# Mutating a minibinder against a DUF4304 domain-containing protein

Target sequence: MNFQFYFEKLVASEHFRNFMDEFPDAIACSCFFSIDVSGNKNDDRQHFDYFVPSTNKMYSFKLEQGCELIPAEMMGDYEPKRIGSNYNFDFEDVKKMILEKMKEEGIKNELQKILFSLQNVEGKDYLMGTIFLSGLGMLKVNILIEEMKITDFEKKSFMDMMNVFGKK

Starting binder: MVSKEEIEEIVKILEEKYGDEFEELLYDKEGALKLVKDMLKDVIEIFKNIPPRYRKYGLETFAELFMKEYKKLK

In silico complex, binder last:
């Protein structure tokens, strides 16, 4: 699915129009996407987060069941930063990029689930990915959106620890 | 930096969600609780790629996959 499709779904909603009418100073500050690669699309998540500077409050639009607006907590030392919203990339193309990088690195695990966070890091927008692999593998993958280029790629495996639990 | 208190809270949440299966894992072998806490420390470091408000989705996903793999080994 294309990012622009989800954004258009958001801005077409009555909840979003009423929200922006009430809080015209609100800024888009992050997105969150979960993609179940094993085929259960019902668990996929699409969240668009907004910060309202005048009230110092954060909100999240959840698109899983149409469009729902909920309050969101700013936790820890998180500082909301404005992100762009005029992006036109396809998550299937992003998934293919990750698969190609895995092949280059000799990683044969299967993708099971992908968590993406769209965040502004030092003035640029990134897809910051946490990838779950078969055999309790995990990837940390960051993608610079303006170039659609992987800028960080790390693998960690927890299967050795799991084998300790299984052995007697 | 992940504190000892944060890890203890996460272990408690997992005990509530997975109940007897998770408690069996923690107490079936000497040192299992410590090993789980050490693993969670590493996992939480990876989750710093996720805003704090969404880290619970990552933890829930990891826990689900962990318990699935554990059941295969029993």
């Amino acid at each position: 699915m294309n990012f622009q499709f989800y954004f258009e779904k958001l801005v077409a909603s009555e909840h979003f129009r009423n929200f922006m009418d009430e809080f015209p100073d609100a800024i888009a500050c992050s997105c969150f996407f979960s993609i179940d690669v094993s085929g259960n699309k019902n668990d996929d998540r699409q969240h668009f987060d907004y910060f309202v500077p005048s009230t110092n409050k954060m909100y999240s639009f959840k698109l899983e069941q149409g469009c729902e607006l909920i309050p969101a907590e700013m936790m820890g030392d998180y500082e909301p930063k404005r992100i762009g919203s005029n992006y036109n990339f396809d998550f299937e193309d992003v998934k293919k990029m990750i698969l190609e990088k895995m092949k280059e690195e000799g990683i044969k695990n299967e993708l099971q689930k992908i968590l993406f966070s769209l965040q502004n890091v030092e003035g640029k927008d990134y897809l910051m990915g946490t990838i779950f692999l078969s055999g309790l593998g995990m990837l940390k993958v960051n993608i610079l959106i303006e170039e659609m280029k992987i800028t960080d790629f790390e693998k960690k495996s927890f299967m050795d620890m799991m084998n300790v639990f299984g052995k007697k | 930096m992940v504190s000892k208190e944060e890890i203890e809270e996460i272990v408690k949440i997992l005990e509530e969600k997975y109940g007897d299966e998770f408690e069996e894992l923690l107490y079936d072998k000497e040192g299992a609780l410590k090993l789980v806490k050490d693993m969670l420390k590493d996992v939480i470091e990876i989750f710093k790629n996720i805003p704090p408000r969404y880290r619970k989705y990552g933890l829930e996903t990891f826990a689900e996959l962990f318990m699935k793999e554990y059941k295969k080994l029993k």

All structures and outcomes here are computational predictions of the binding interface, not measurements.

## Trial 1: R53K

Binder R53, in helix 3, forms a salt bridge with target D49, hydrogen-bonds to S30 and touches M58. What does lysine do here?

Result: The prediction is about level with the starting design, which stays the template (the running best). K53 keeps only the salt bridge, suggesting that the other contacts are dispensable.

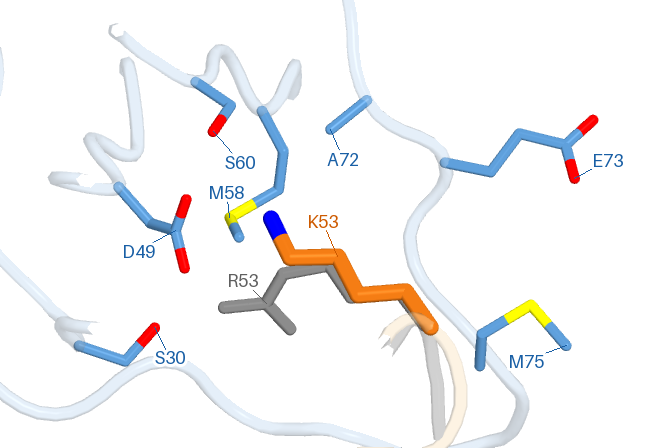
R53K near target S30, D49 and M58, with the old side chain gray, the new one orange and target residues blue. Here and below, any dashes link polar atoms that lie close in one sampled model; the text counts only contacts that most of the models share.

## Trial 2: V43L, G58M and T61F

Binder V43, in helix 2, touches target F158. In helix 3, G58 grazes target L115 and F132, while T61 meets target K113 and F132. How do larger hydrophobic residues fare?

Result: Little changes, and the template stays. L43 adds target M138, M58 rests against target T130 and F132, and F61 keeps threonine's partners. Contacts lost elsewhere with target F132 and F165 may cancel these gains.

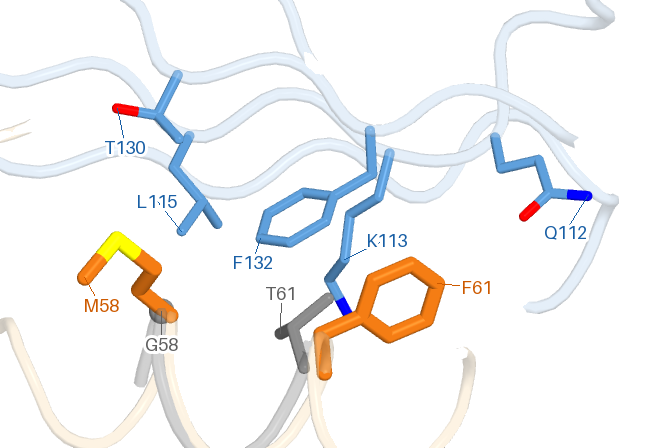
T61F and G58M beside target K113, L115, T130 and F132.

## Trial 3: Y57E

Binder Y57, in helix 3, lies against target F32 and R45. What if an acid replaces the ring?

Result: It is roughly a tie, so Y57 stays. E57 retains both contacts and forms salt bridges with target R45 and K113, which may compensate for the missing ring.

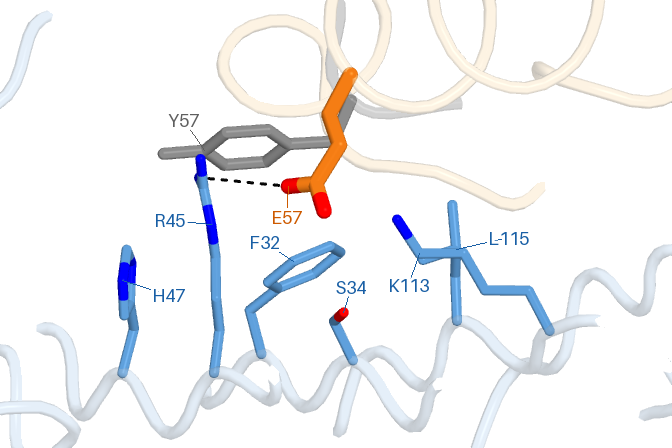
Y57E with target F32, R45 and K113.

## Trial 4: A32R, M39Y and R53F

In binder helix 2, A32 touches target F165, and M39 touches target F158 and M161. Binder R53 pairs with target D49. How does the combination compare?

Result: It comes out behind in the prediction. R32 contacts target V164 instead, Y39 adds target L136, and F53 reaches target Y78 but loses its salt bridge and hydrogen bond. Removing the charge that lysine preserved is a plausible cost, though no mutation is isolated.

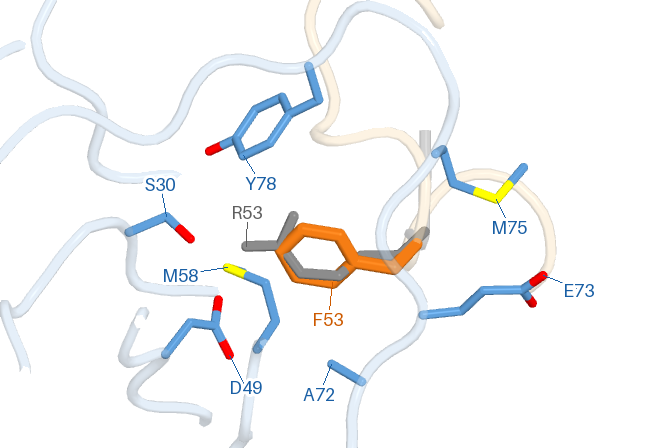
R53F among target S30, D49, M58 and Y78.

## Trial 5: F62L

Binder F62, in helix 3, nestles against target L136, M138 and F158. What happens with a smaller hydrophobic side chain?

Result: The prediction puts leucine behind. L62 only brushes target F132, L136 and M138, so filling this greasy patch probably takes the ring's bulk.

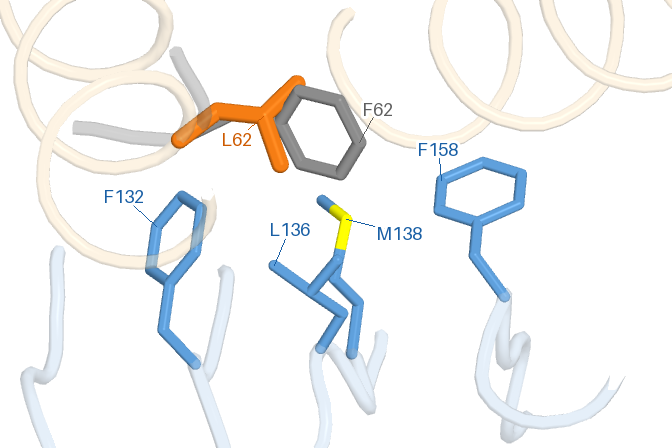
F62L facing target F132, L136, M138 and F158.

## Trial 6: F47D

Binder F47, in helix 2, covers target T130, F132 and M138. How does aspartate fare?

Result: This mutation falls behind the template. D47 makes no lasting target contact, probably because a short, charged side chain suits this largely nonpolar surface poorly.

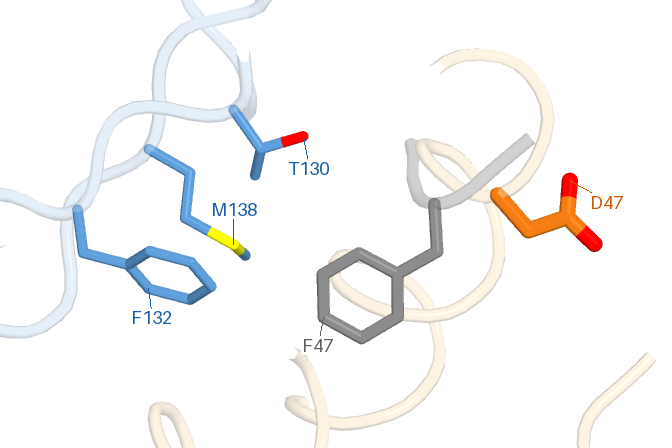
F47D beside target T130, F132 and M138.

## Trial 7: I46R

Binder I46, in helix 2, contacts target M138, K156 and F158. What does a long, positive side chain change?

Result: The designs finish about even, and the template stands. The binder shifts, with R46 touching target M128 and K140 and hydrogen-bonding to N142 and the backbone of G129 and V141. Binder D42 and V43 lose target F158, suggesting an even trade.

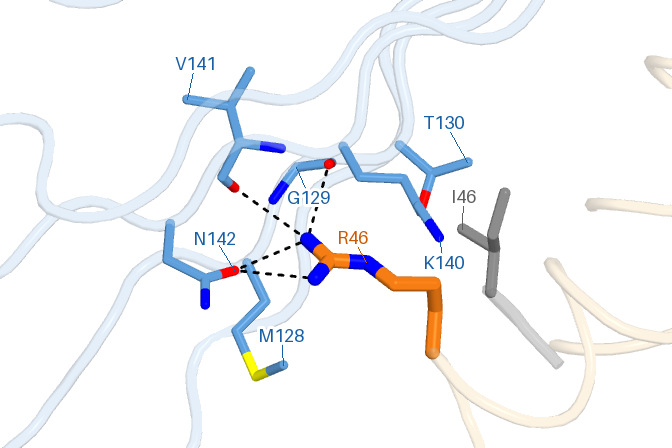
I46R near target M128, G129, K140, V141 and N142, with the old binder laid onto the new pose.

## Trial 8: K29A

Binder K29, in helix 2, only skims target V164, F165, K167 and K168. Does trimming it matter?

Result: The prediction hardly moves, so K29 stays. A29 settles against target F165 while binder L35 loses that contact, perhaps leaving no net gain.

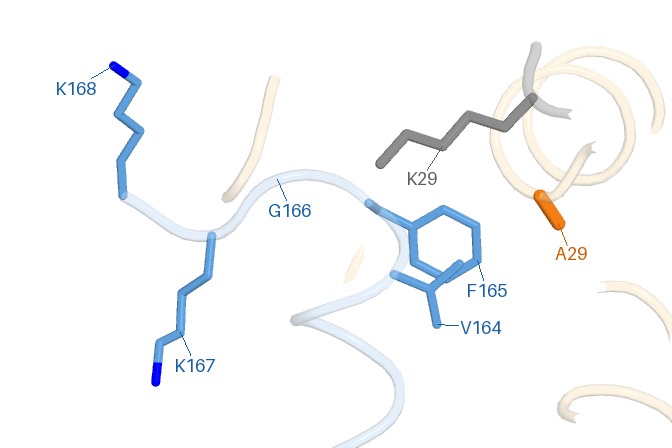
K29A alongside target V164 through K168.

## Trial 9: I50L

Binder I50, in the loop between helices 2 and 3, touches target T130. How does its isomer compare?

Result: Leucine comes out ahead in the prediction, and I50L joins the template. L50 contacts target F32 and L115. Branching farther from the backbone probably lets it reach these nonpolar partners.

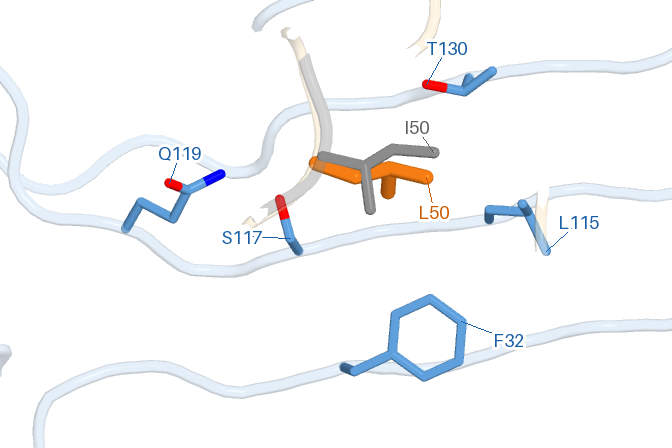
I50L among target F32, L115 and T130.

## Trial 10: V43A, I46F and F47W

Along binder helix 2, V43 meets target F158, I46 meets target M138, K156 and F158, and F47 meets target T130, F132 and M138. What if the first shrinks and the others grow?

Result: The combination moves ahead and becomes the template. A43 keeps target F158, and W47 keeps M138. F46 spreads across target M138, L139, K140 and E154 through K156, with a backbone hydrogen bond to T130. That broad coverage may explain the gain, but the mutations are not tested separately.

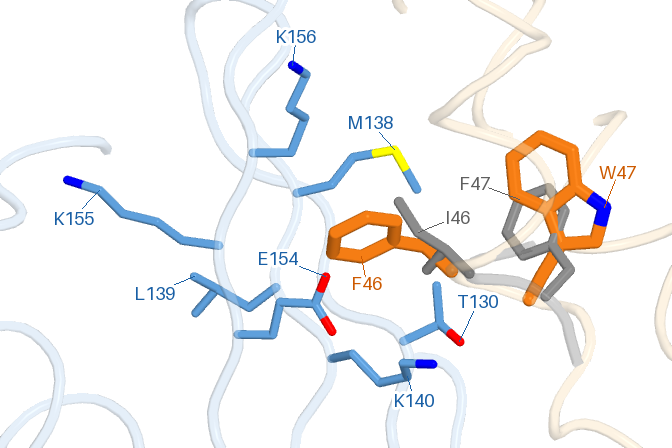
I46F and F47W with target T130, M138, K140 and K156.

## Trial 11: D42K, E45S and F66M

In binder helix 2, D42 forms a salt bridge with target K156 and touches F158, while E45 grazes target K140. F66, in helix 3, contacts target L136 and M162. How do these replacements fare together?

Result: They land far behind in the prediction. K42 and S45 make only glancing contacts, while M66 keeps phenylalanine's partners. Placing a positive charge near target K156, where the salt bridge was, is a likely cost, though the other mutations may contribute.

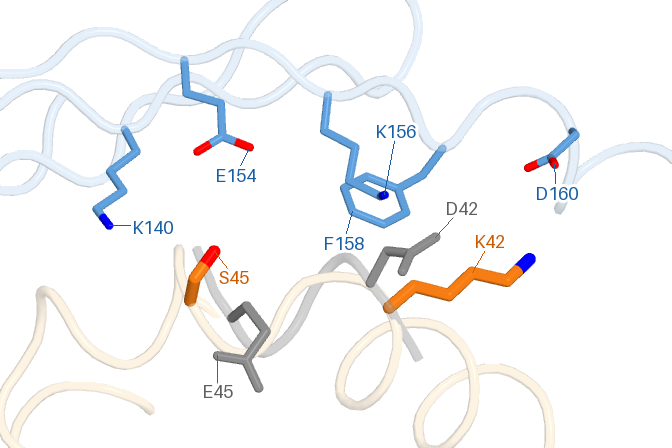
D42K and E45S near target K140, E154, K156 and F158.

## Trial 12: Y54E

Binder Y54, in helix 3, sits against target F32, H47 and D49 and hydrogen-bonds to H47, D49 and S60. What does glutamate do here?

Result: The mutant comes out far behind. E54 keeps target F32 and hydrogen-bonds to S117, but tyrosine's network is gone. That loss, and possibly repulsion from target D49, could explain the drop.

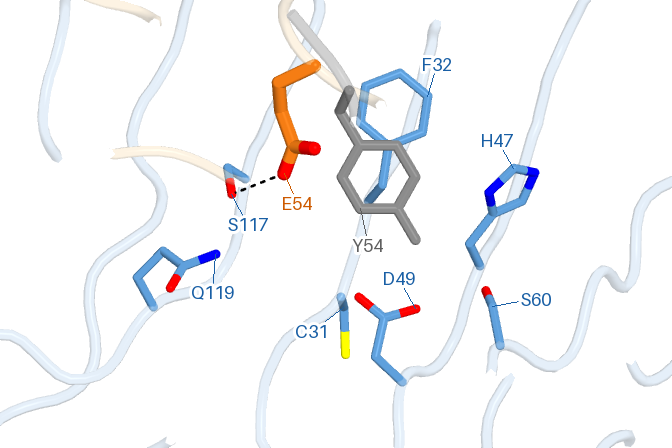
Y54E among target F32, H47, D49, S60 and S117.

## Trial 13: Y54E, F66M and Y70K

Along binder helix 3, Y54 bonds to target H47, D49 and S60, F66 touches target L136 and M162, and Y70 touches target M162 and F165. What follows from replacing all three rings?

Result: The prediction places this design far behind. The pose shifts, E54 again turns to target S117, and both M66 and K70 lose target M162. Y54E alone could account for a large drop, so the others' share is unclear.

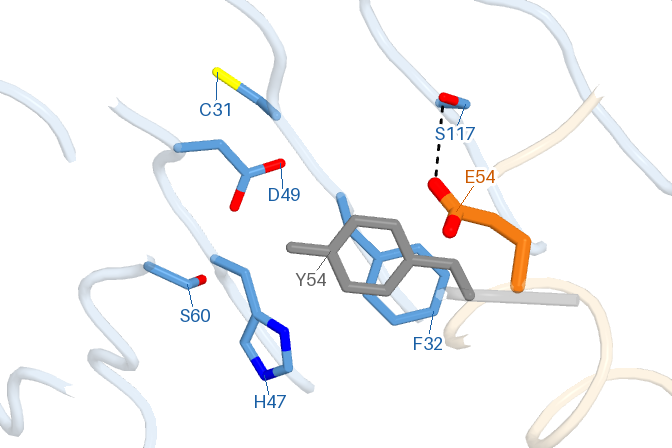
Y54E beside target F32, H47, D49 and S117.

## Trial 14: E45S, Y54E and Y70K

Binder E45 lightly contacts target K140, Y54 occupies the site around target H47, and Y70 lies on target M162 and F165. How does this set compare, with binder F66 retained?

Result: It too ends far behind the template. The binder shifts, S45 has no stable partner, E54 bonds to target S117, and K70 keeps only target F165. Retaining F66 apparently cannot offset the loss of both tyrosines.

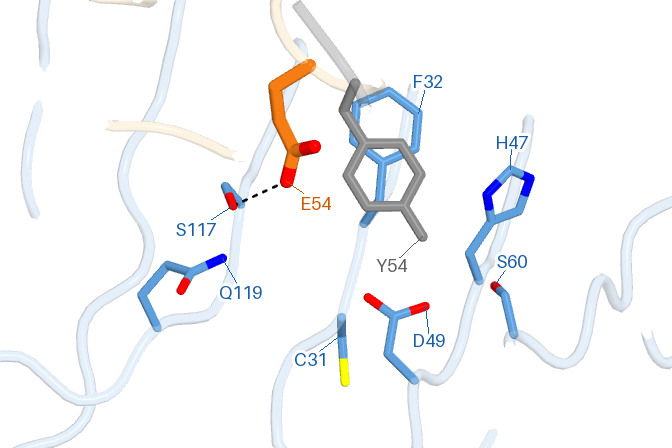
Y54E with target H47, D49, S60 and S117.

## Trial 15: E15D, V36L and Y70K

Binder E15, in helix 1, and V36, in helix 2, have no consistent target contact, whereas Y70 meets target M162 and F165. What happens when two conservative mutations accompany Y70K?

Result: The design comes out behind in the prediction. D15 and L36 stay off the target, and K70 still touches target M162 and F165. Lysine probably covers these nonpolar residues less well than a ring does.

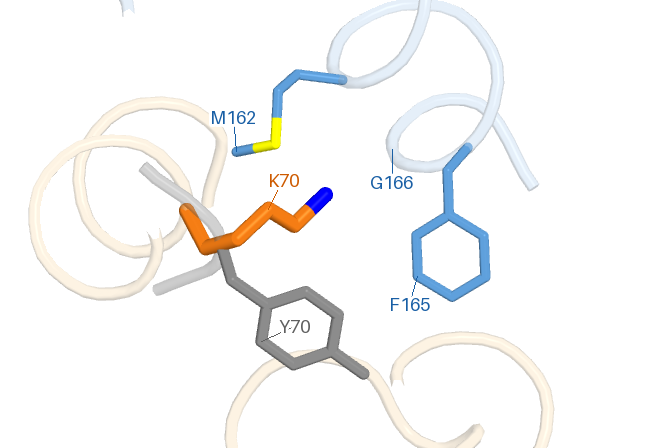
Y70K near target M162, F165 and G166.

## Trial 16: Y70K

Binder Y70 rests on target M162 and F165 near the end of helix 3. What does lysine do by itself?

Result: Alone, it falls far behind. K70 merely grazes target M162, and binder L73 loses target F165, suggesting that the ring helps seat this end of the helix. The smaller drop in trial 15 fits the contacts K70 keeps there, though why it keeps them is unexplained.

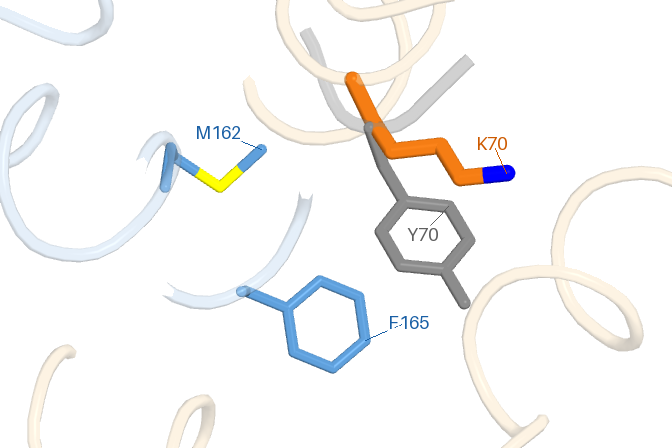
Y70K beside target M162 and F165.

## The final design: V43A, I46F, F47W and I50L

The best design is the template from trial 10, which comes out far ahead of the start in the prediction and has a confidently modelled interface.

Final binder: MVSKEEIEEIVKILEEKYGDEFEELLYDKEGALKLVKDMLKDAIEFWKNLPPRYRKYGLETFAELFMKEYKKLK

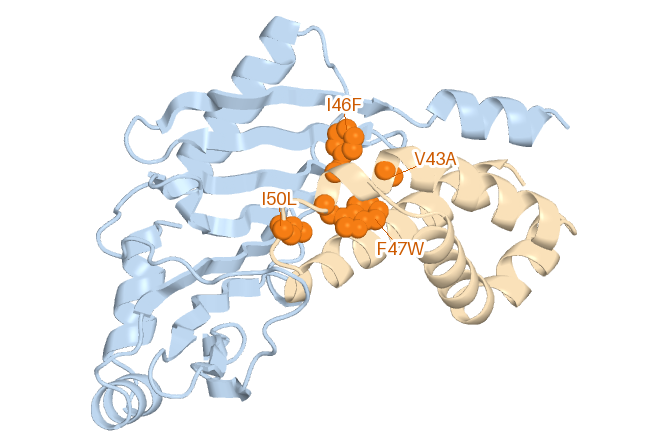
The final complex, with the target pale blue, the binder pale orange and side chains that differ from the start as orange spheres.

## What this target wants from a binder

The predictions favor aromatic anchors along binder helix 3: Y54 for hydrogen bonds to target H47, D49 and S60, F62 for the patch at target L136, M138 and F158, and Y70 for target M162 and F165. In the binder's loop, they prefer leucine at 50, against target F32. In helix 2, they favor A43, F46 and W47 as a set, with the rings around target M138.

Charge pairing probably helps too, with an acid at binder 42 facing target K156, and arginine or lysine at binder 53 facing target D49. Binder positions 29 and 57 tolerate the replacements tried.

The predictions argue against aspartate at binder 47, glutamate at 54, leucine at 62 and lysine at 70. Surroundings seem to decide the cost: tyrosine to glutamate is about neutral at 57, beside positive target residues, but falls far behind at 54, beside a negative one.